# Review of a minibinder against Csm2

The site on Csm2, a bacterial CRISPR system Cms protein, posed a problem of mixed chemistry. Its helices displayed valines and tyrosines beside lysine and arginine, so a binder had to cover nonpolar surface while accommodating flexible, charged side chains.

Target sequence: MKLTEENYVKTAENVIKKLIQEIEQKKSRIGLVTTSKIRNLLAMTAEIYNDVINSTDERLSQEVIGRINYLKVRVVYEAGREPSVKNFVVGAELLDCLDDIKGSRKQFLLFSRYMEALVAYRKFYGQKDE

Starting 75-residue minibinder: SKEELREALKELKEAAKKFVREYFGEGQAEEFLDMVDDMAEDIEEYIEEDDDDDEGYDMLIFFVMFLKVLTELAQ

Computed backbone of the complex, before any changes:
Amino acid sequence: MKLTEENYVKTAENVIKKLIQEIEQKKSRIGLVTTSKIRNLLAMTAEIYNDVINSTDERLSQEVIGRINYLKVRVVYEAGREPSVKNFVVGAELLDCLDDIKGSRKQFLLFSRYMEALVAYRKFYGQKDE
Amino acid sequence: SKEELREALKELKEAAKKFVREYFGEGQAEEFLDMVDDMAEDIEEYIEEDDDDDEGYDMLIFFVMFLKVLTELAQ
Repeated sequence: MKLTEENYVKTAENVIKKLIQEIEQKKSRIGLVTTSKIRNLLAMTAEIYNDVINSTDERLSQEVIGRINYLKVRVVYEAGREPSVKNFVVGAELLDCLDDIKGSRKQFLLFSRYMEALVAYRKFYGQKDE
Repeated sequence: SKEELREALKELKEAAKKFVREYFGEGQAEEFLDMVDDMAEDIEEYIEEDDDDDEGYDMLIFFVMFLKVLTELAQ
């Protein structure tokens, strides 16, 4: 999936709606990922985001690219520890989104905004979490 | 079966730890070894407690994905 300025909000909304629908259709005991757990993933991007927003070069530095690669490791790690996070990471296609950054400042900022939108829609459509 | 999943997890865990020790520096290796241990422990718990074998299998597949991402990072 490729995030754009025009699609990232709607994509985030559709992801959350689909995850809710899948839970309702299946009698799985695995619930919807909590807002807190999505925010944990978003917090991992925030440190990188702060450095990226303060730079003007559209090509990310090798240091920032390395930190994004490490972020990918952390995302998979959190997904491997909990099925609700795994379902979120897969449903939101986060690994593909991260791979699509390819050193682009614009695409990393889109990824960050997509994560914020996912949190917002989880909170908006989700039943009580925590 | 649960026994097959446990055996696969044990083999993957040991392979992951060997890879991490060989390809990463001391500080980073320590961090990744902790991650491997934590993931394996959580997956084993799901295998033990879950009557639905599909979830244990899905989590194990994600452990394999974690190893693939570590391999990419090592390069």

All structures and effects here came from comparing computed models, not from measurement. Each candidate was made from, and compared with, the best binder so far, called the parent sequence. Edited positions always belong to the binder.

1. The first candidate was p.Leu5Met + p.Asp58Gln. Leu5, in helix 1, had no stable target contact, and Asp58, in helix 3, grazed target Lys86. The models indicated a probable gain in affinity, and both edits were kept. Gln58 lay against Lys86 and hydrogen-bonded to it, while Met5 stayed off the interface. Glutamine's longer reach may have helped, although the edits were not separated.

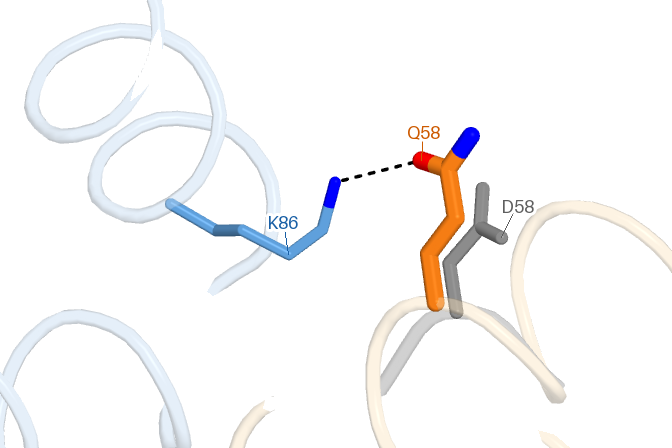
The p.Asp58Gln edit beside target Lys86, with the old side chain gray, the new one orange and the target blue. The close-ups each come from a single predicted structure, whose polar contacts are dashed; the discussion ignores those that don't recur across predictions.

2. In p.Tyr46Asp + p.Leu70Ile, the helix 2 tyrosine had rested on target Pro83 and the helix 3 leucine on target Val73. The pair was predicted to weaken binding greatly and was dropped. No reliable bound arrangement emerged. Removing a ring from the proline, or placing a beta-branched residue in a helix, could have been responsible.

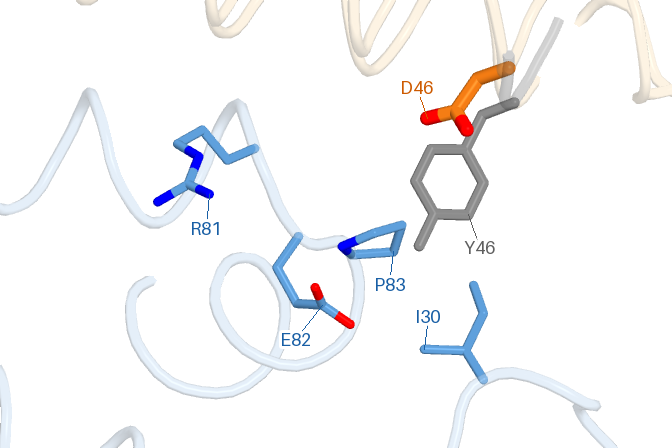
The p.Tyr46Asp edit with target Ile30, Arg81, Glu82 and Pro83.

3. The edits p.Asp42Tyr + p.Asp50Glu changed two salt-bridge partners: Asp42, in helix 2, had paired with target Arg81, and Asp50, in a loop, with target Arg29. Predicted engagement was essentially unchanged, so the parent sequence stood. Glu50 kept its bridge, and Tyr42 lay across target Arg81, Glu82 and Pro83. Broader packing may have offset the lost charge pair.

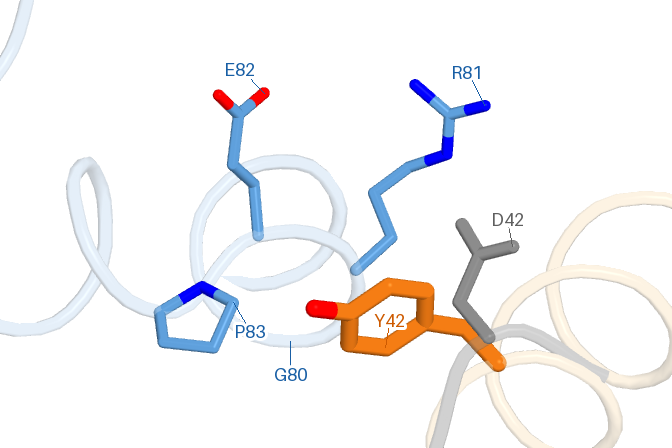
The p.Asp42Tyr edit with target Gly80 through Pro83.

4. Next, p.Asp42Pro + p.Gln58Leu replaced the salt-bridge partner of target Arg81 and the hydrogen-bond partner of target Lys86. Modelled binding fell far below that of the parent sequence. Both new residues only brushed those side chains, and binder Tyr46 left target Pro83. Beyond the loss of two polar interactions, proline probably distorted helix 2.

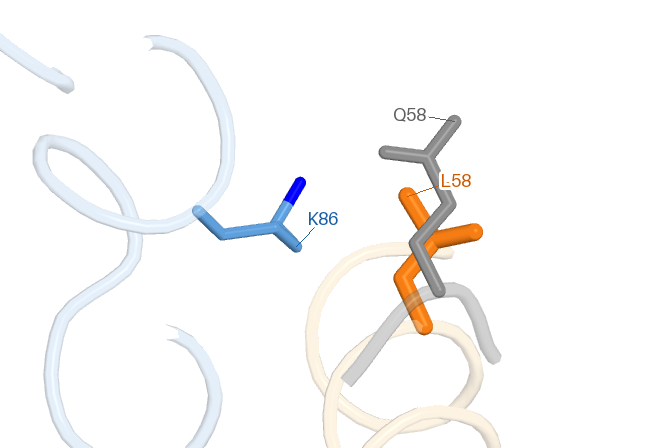
The p.Gln58Leu edit beside target Lys86.

5. The pair p.Glu31Asp + p.Glu72Asp shortened two acids. Glu31, in helix 2, had hydrogen-bonded to target Tyr70, and binder Glu72, in helix 3, had formed a salt bridge with target Lys72. This candidate was expected to bind less readily and was set aside. Asp31 scarcely reached Tyr70, and Asp72 held no lasting contact. With charge conserved, lost reach was a likely cause.

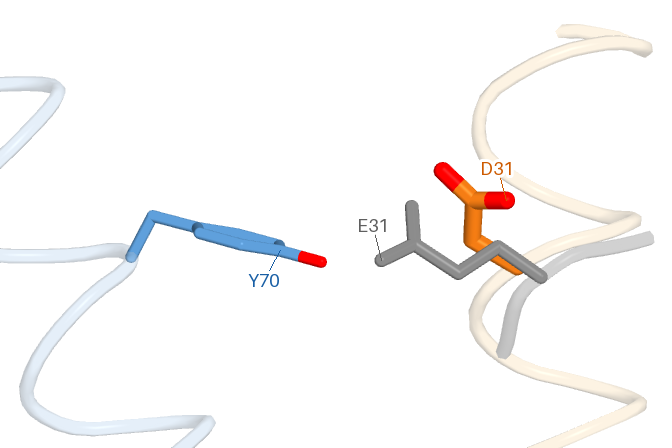
The p.Glu31Asp edit beside target Tyr70.

6. Both edits in p.Glu55Arg + p.Gln58Met lay in helix 3. Glu55 had touched target Pro83 and formed a salt bridge with target Lys86, the lysine that Gln58 hydrogen-bonded. The prediction was a large loss in affinity. The binder could not be placed with confidence, but putting a positive charge near Lys86 while removing both polar partners was a plausible cause.

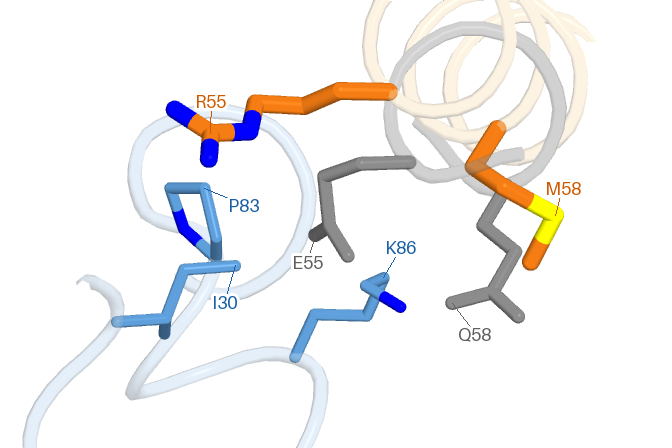
The p.Glu55Arg + p.Gln58Met edits with target Ile30, Pro83 and Lys86.

7. In p.Ala8Leu + p.Val69Leu, the helix 1 alanine had lacked a stable target contact, and the helix 3 valine had touched target Lys72 and Val73. The pair was predicted to strengthen binding and entered the parent sequence. Leu69 kept both contacts and added target Val76, probably covering the nonpolar patch better, although Leu8 could have helped from outside the interface. Binder Glu72 lost its salt bridge, which suggested that this pairing was dispensable.

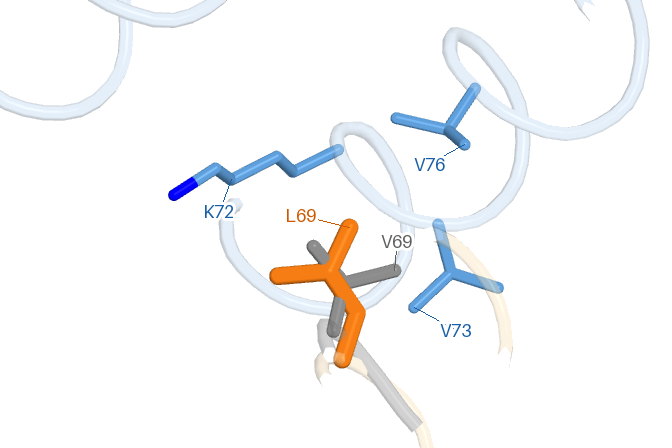
The p.Val69Leu edit with target Lys72, Val73 and Val76.

8. The candidate p.Gln58His + p.Leu73Val altered the hydrogen-bond partner of target Lys86 and a helix 3 leucine that skimmed target Asn69, Tyr70 and Val73. The computed outcome was a large loss of engagement. His58 touched Lys86 without the hydrogen bond, and the new valine no longer reached Tyr70. The lost bond and valine's weaker helix preference may have contributed, but the contacts hardly explained so large a drop.

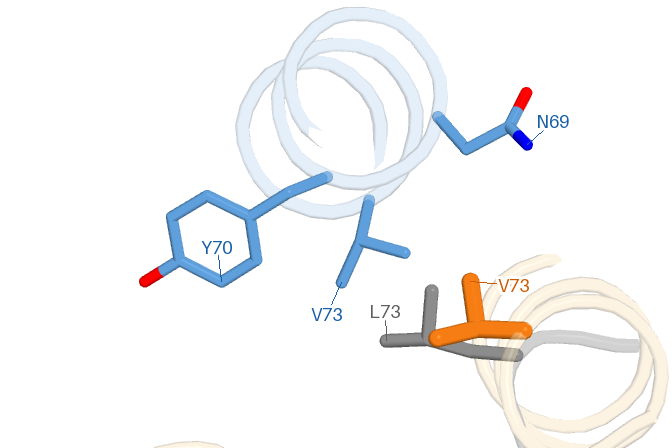
The p.Leu73Val edit with target Asn69, Tyr70 and Val73.

9. In p.Phe62Tyr + p.Leu73Met, the helix 3 phenylalanine had sat against target Val76, Ala79, Lys86 and Val90, while the leucine had made only glancing contacts. Predicted binding rose, and both edits were carried forward. Tyr62 exchanged Val90 for target Gly80, Met73 remained marginal, and binder Gln58 lost its hydrogen bond. The ring may have found a better seat, although neither edit could be credited alone.

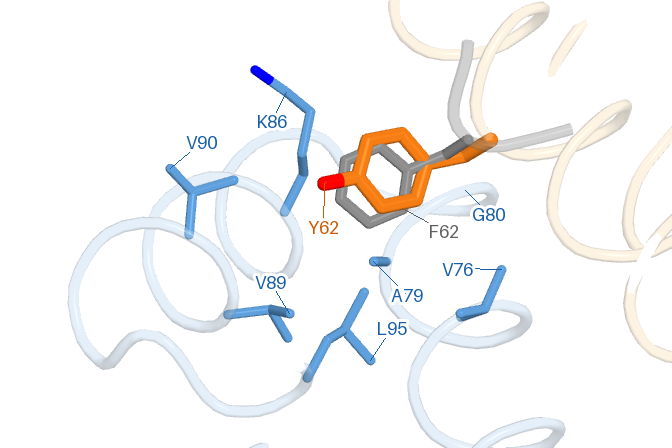
The p.Phe62Tyr edit among target residues including Val76, Ala79, Gly80, Lys86 and Val90.

10. The edits p.Gln28Leu + p.Glu31Asp lay in helix 2, where Gln28 had no lasting target contact and Glu31 hydrogen-bonded to target Tyr70. The binder was now expected to bind much less readily. Binder Leu28 and Met35 both reached Tyr70, but Asp31 only grazed it. As in candidate 5, the shorter acid lost the hydrogen bond, and added nonpolar contact apparently did not compensate.

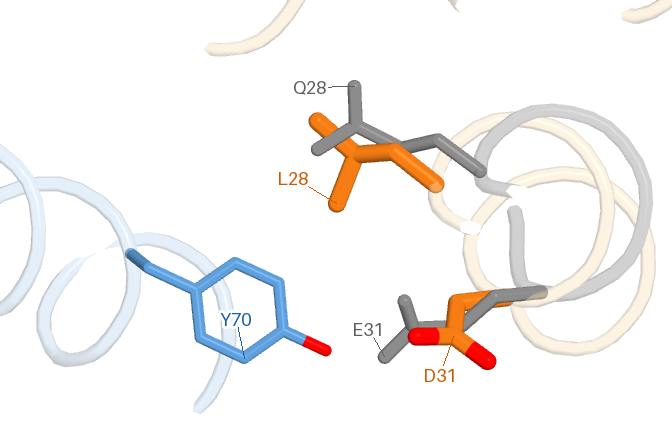
The p.Gln28Leu + p.Glu31Asp edits around target Tyr70.

11. The pair p.Gln58Thr + p.Met65Leu changed helix 3 residues that rested on target Lys86 and Val76, respectively. The models pointed to a probable loss in affinity, and the parent sequence stood. Both replacements kept those contacts, but binder Tyr62 lost Val76. Branched side chains on either side of the ring may have shifted it.

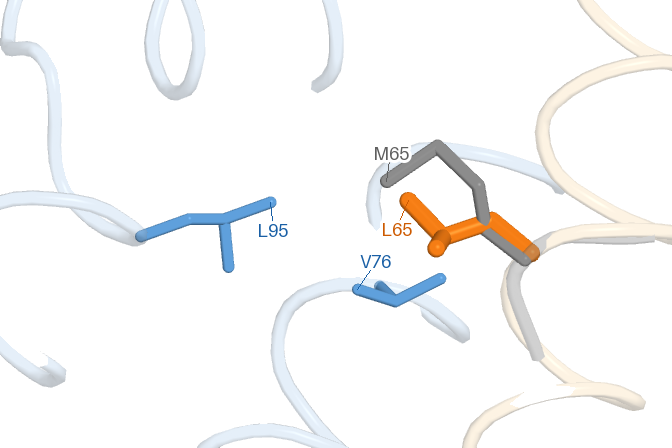
The p.Met65Leu edit with target Val76 and Leu95.

12. In p.Asp42Leu + p.Gln58Thr, the aspartate had paired with target Arg81 and the glutamine had leaned on target Lys86. The edits were predicted to weaken binding greatly. Both new residues still touched their partners, but the salt bridge was gone, and binder Met39 also lost Arg81. Leucine seemingly gave up the charge without supplying the wider packing of tyrosine in candidate 3.

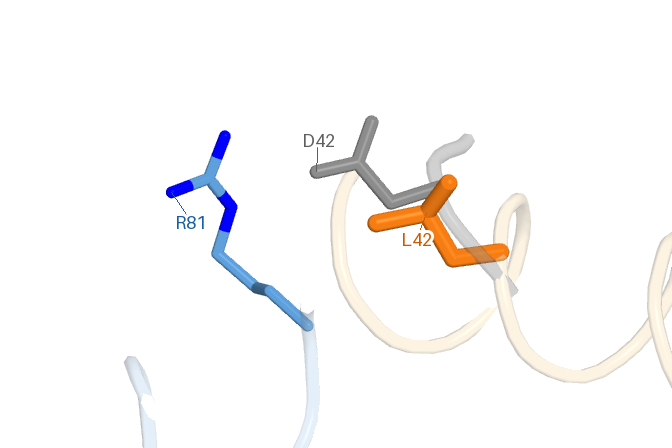
The p.Asp42Leu edit beside target Arg81.

13. The candidate p.Gly25Pro + p.Glu55Gln changed a loop glycine outside the interface and the glutamate that touched target Ile30 and Pro83 and bridged to target Lys86. The modelled result was a loss of engagement. Gln55 preserved the packing but not the salt bridge, which suggested that the charge mattered. Pro25 made no stable target contact but might have strained the loop.

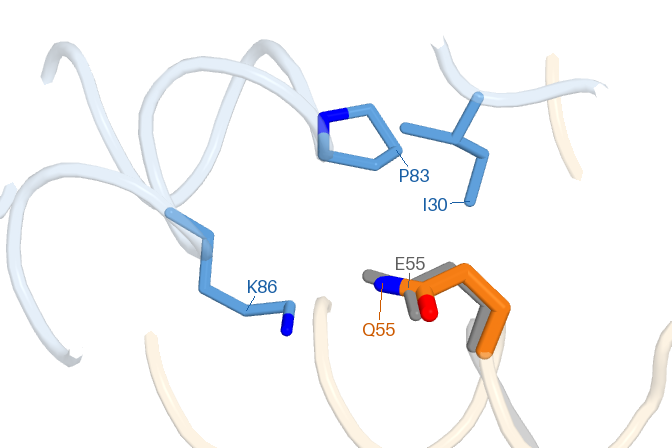
The p.Glu55Gln edit with target Ile30, Pro83 and Lys86.

14. The edits p.Lys17Ser + p.Val36Ile fell in helices 1 and 2, at positions without lasting target contacts. Computed binding was about level with the parent sequence, and neither edit was kept. The new residues also stayed off the target, which probably explained the indifference.

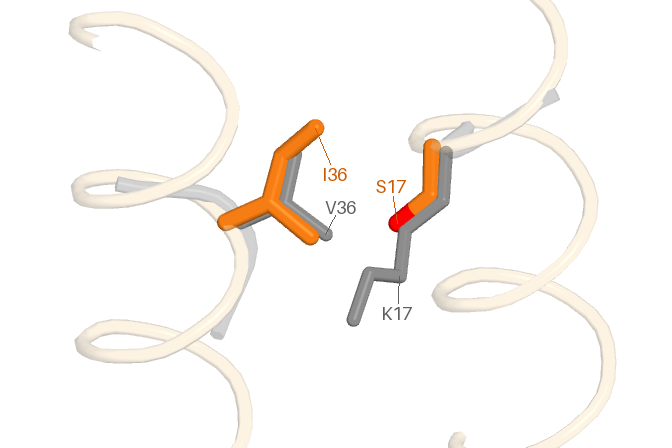
The p.Lys17Ser + p.Val36Ile edits, with no target residue near enough to draw.

15. The pair p.Asp42Leu + p.Met65Leu replaced the acid paired with target Arg81 and the methionine on target Val76. This candidate was expected to bind far less readily. Both leucines kept contact, but the salt bridge disappeared, and binder Met39 again left Arg81. Both candidates with Leu42 fared worse than candidate 11, which combined their other edits, so p.Asp42Leu was probably the costliest of the three.

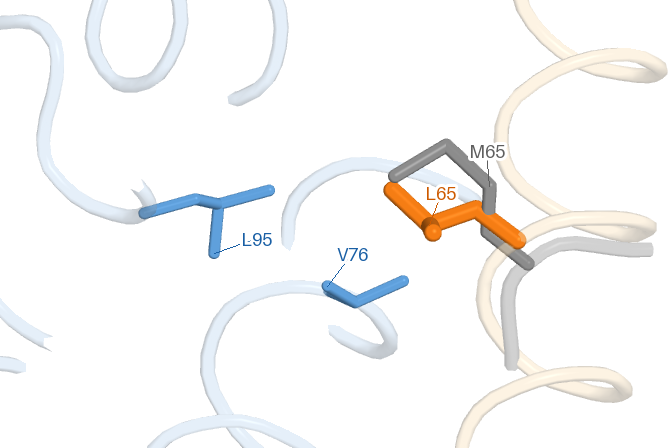
The p.Met65Leu edit near target Val76 and Leu95.

16. In p.Met35Trp + p.Met59Pro, the helix 2 methionine had lain against target Tyr77, and the helix 3 methionine against target Arg81 and Pro83. The models indicated a large loss in affinity and gave no dependable placement of the binder. Tryptophan may have crowded Tyr77, or proline may have disrupted helix 3.

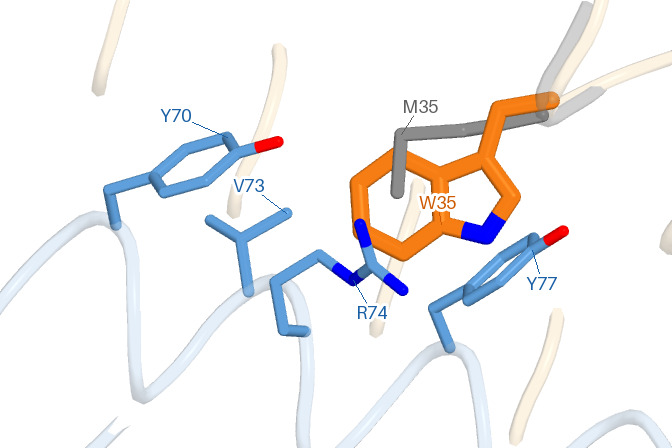
The p.Met35Trp edit, laid onto the parent sequence's pose, with target Tyr70, Val73, Arg74 and Tyr77.

17. The edits p.Met39Lys + p.Phe66Leu changed a helix 2 methionine that touched target Tyr77, Gly80 and Arg81 and a helix 3 ring that covered target Val73 and Tyr77. They were predicted to weaken binding greatly. No trustworthy complex emerged. Lysine plausibly brought an unfavorable charge near Arg81, while leucine offered less surface to Tyr77.

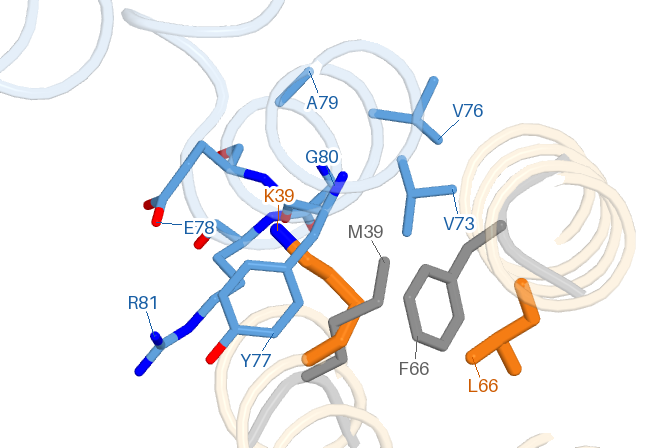
The p.Met39Lys + p.Phe66Leu edits, laid onto the parent sequence's pose, with target residues including Val73, Tyr77, Gly80 and Arg81.

The best design was candidate 9, which carried p.Leu5Met + p.Ala8Leu + p.Asp58Gln + p.Phe62Tyr + p.Val69Leu + p.Leu73Met. Its interface was modelled confidently, and its predicted binding was far better than that of the starting design.

Final sequence: SKEEMRELLKELKEAAKKFVREYFGEGQAEEFLDMVDDMAEDIEEYIEEDDDDDEGYQMLIYFVMFLKLLTEMAQ

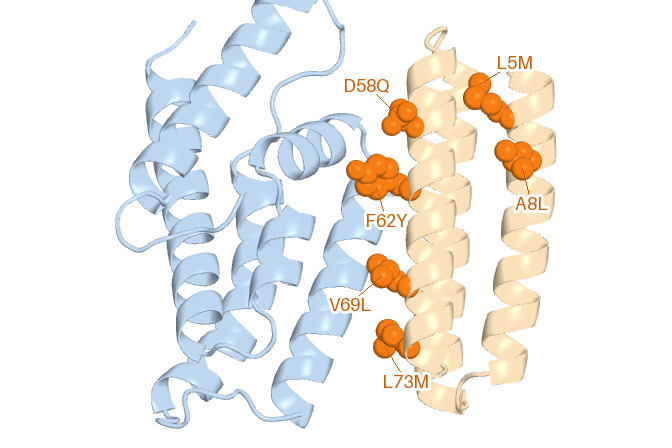
The final complex, with the target pale blue, the binder pale orange and side chains that differ from the start as orange spheres.

Overall, the predictions favored a nonpolar center built from binder helices 2 and 3. Binder Met35, Met39 and Phe66 surrounded target Tyr77, with binder Asp38 supplying a hydrogen bond. Binder Tyr62, Met65 and Leu69 covered target Val76, while binder Tyr46 and Met59 met target Pro83.

Around that center, the models favored polar residues of suitable length and charge: binder Glu31 for target Tyr70, binder Asp42 for target Arg81 (tyrosine appeared tolerable), and binder Glu55 and Gln58 for target Lys86. They disfavored a shorter acid at binder position 31, leucine at 42, positive charges facing the target's basic residues, and prolines within the contacting helices. Because every candidate combined two edits, these preferences for single positions remained inferences.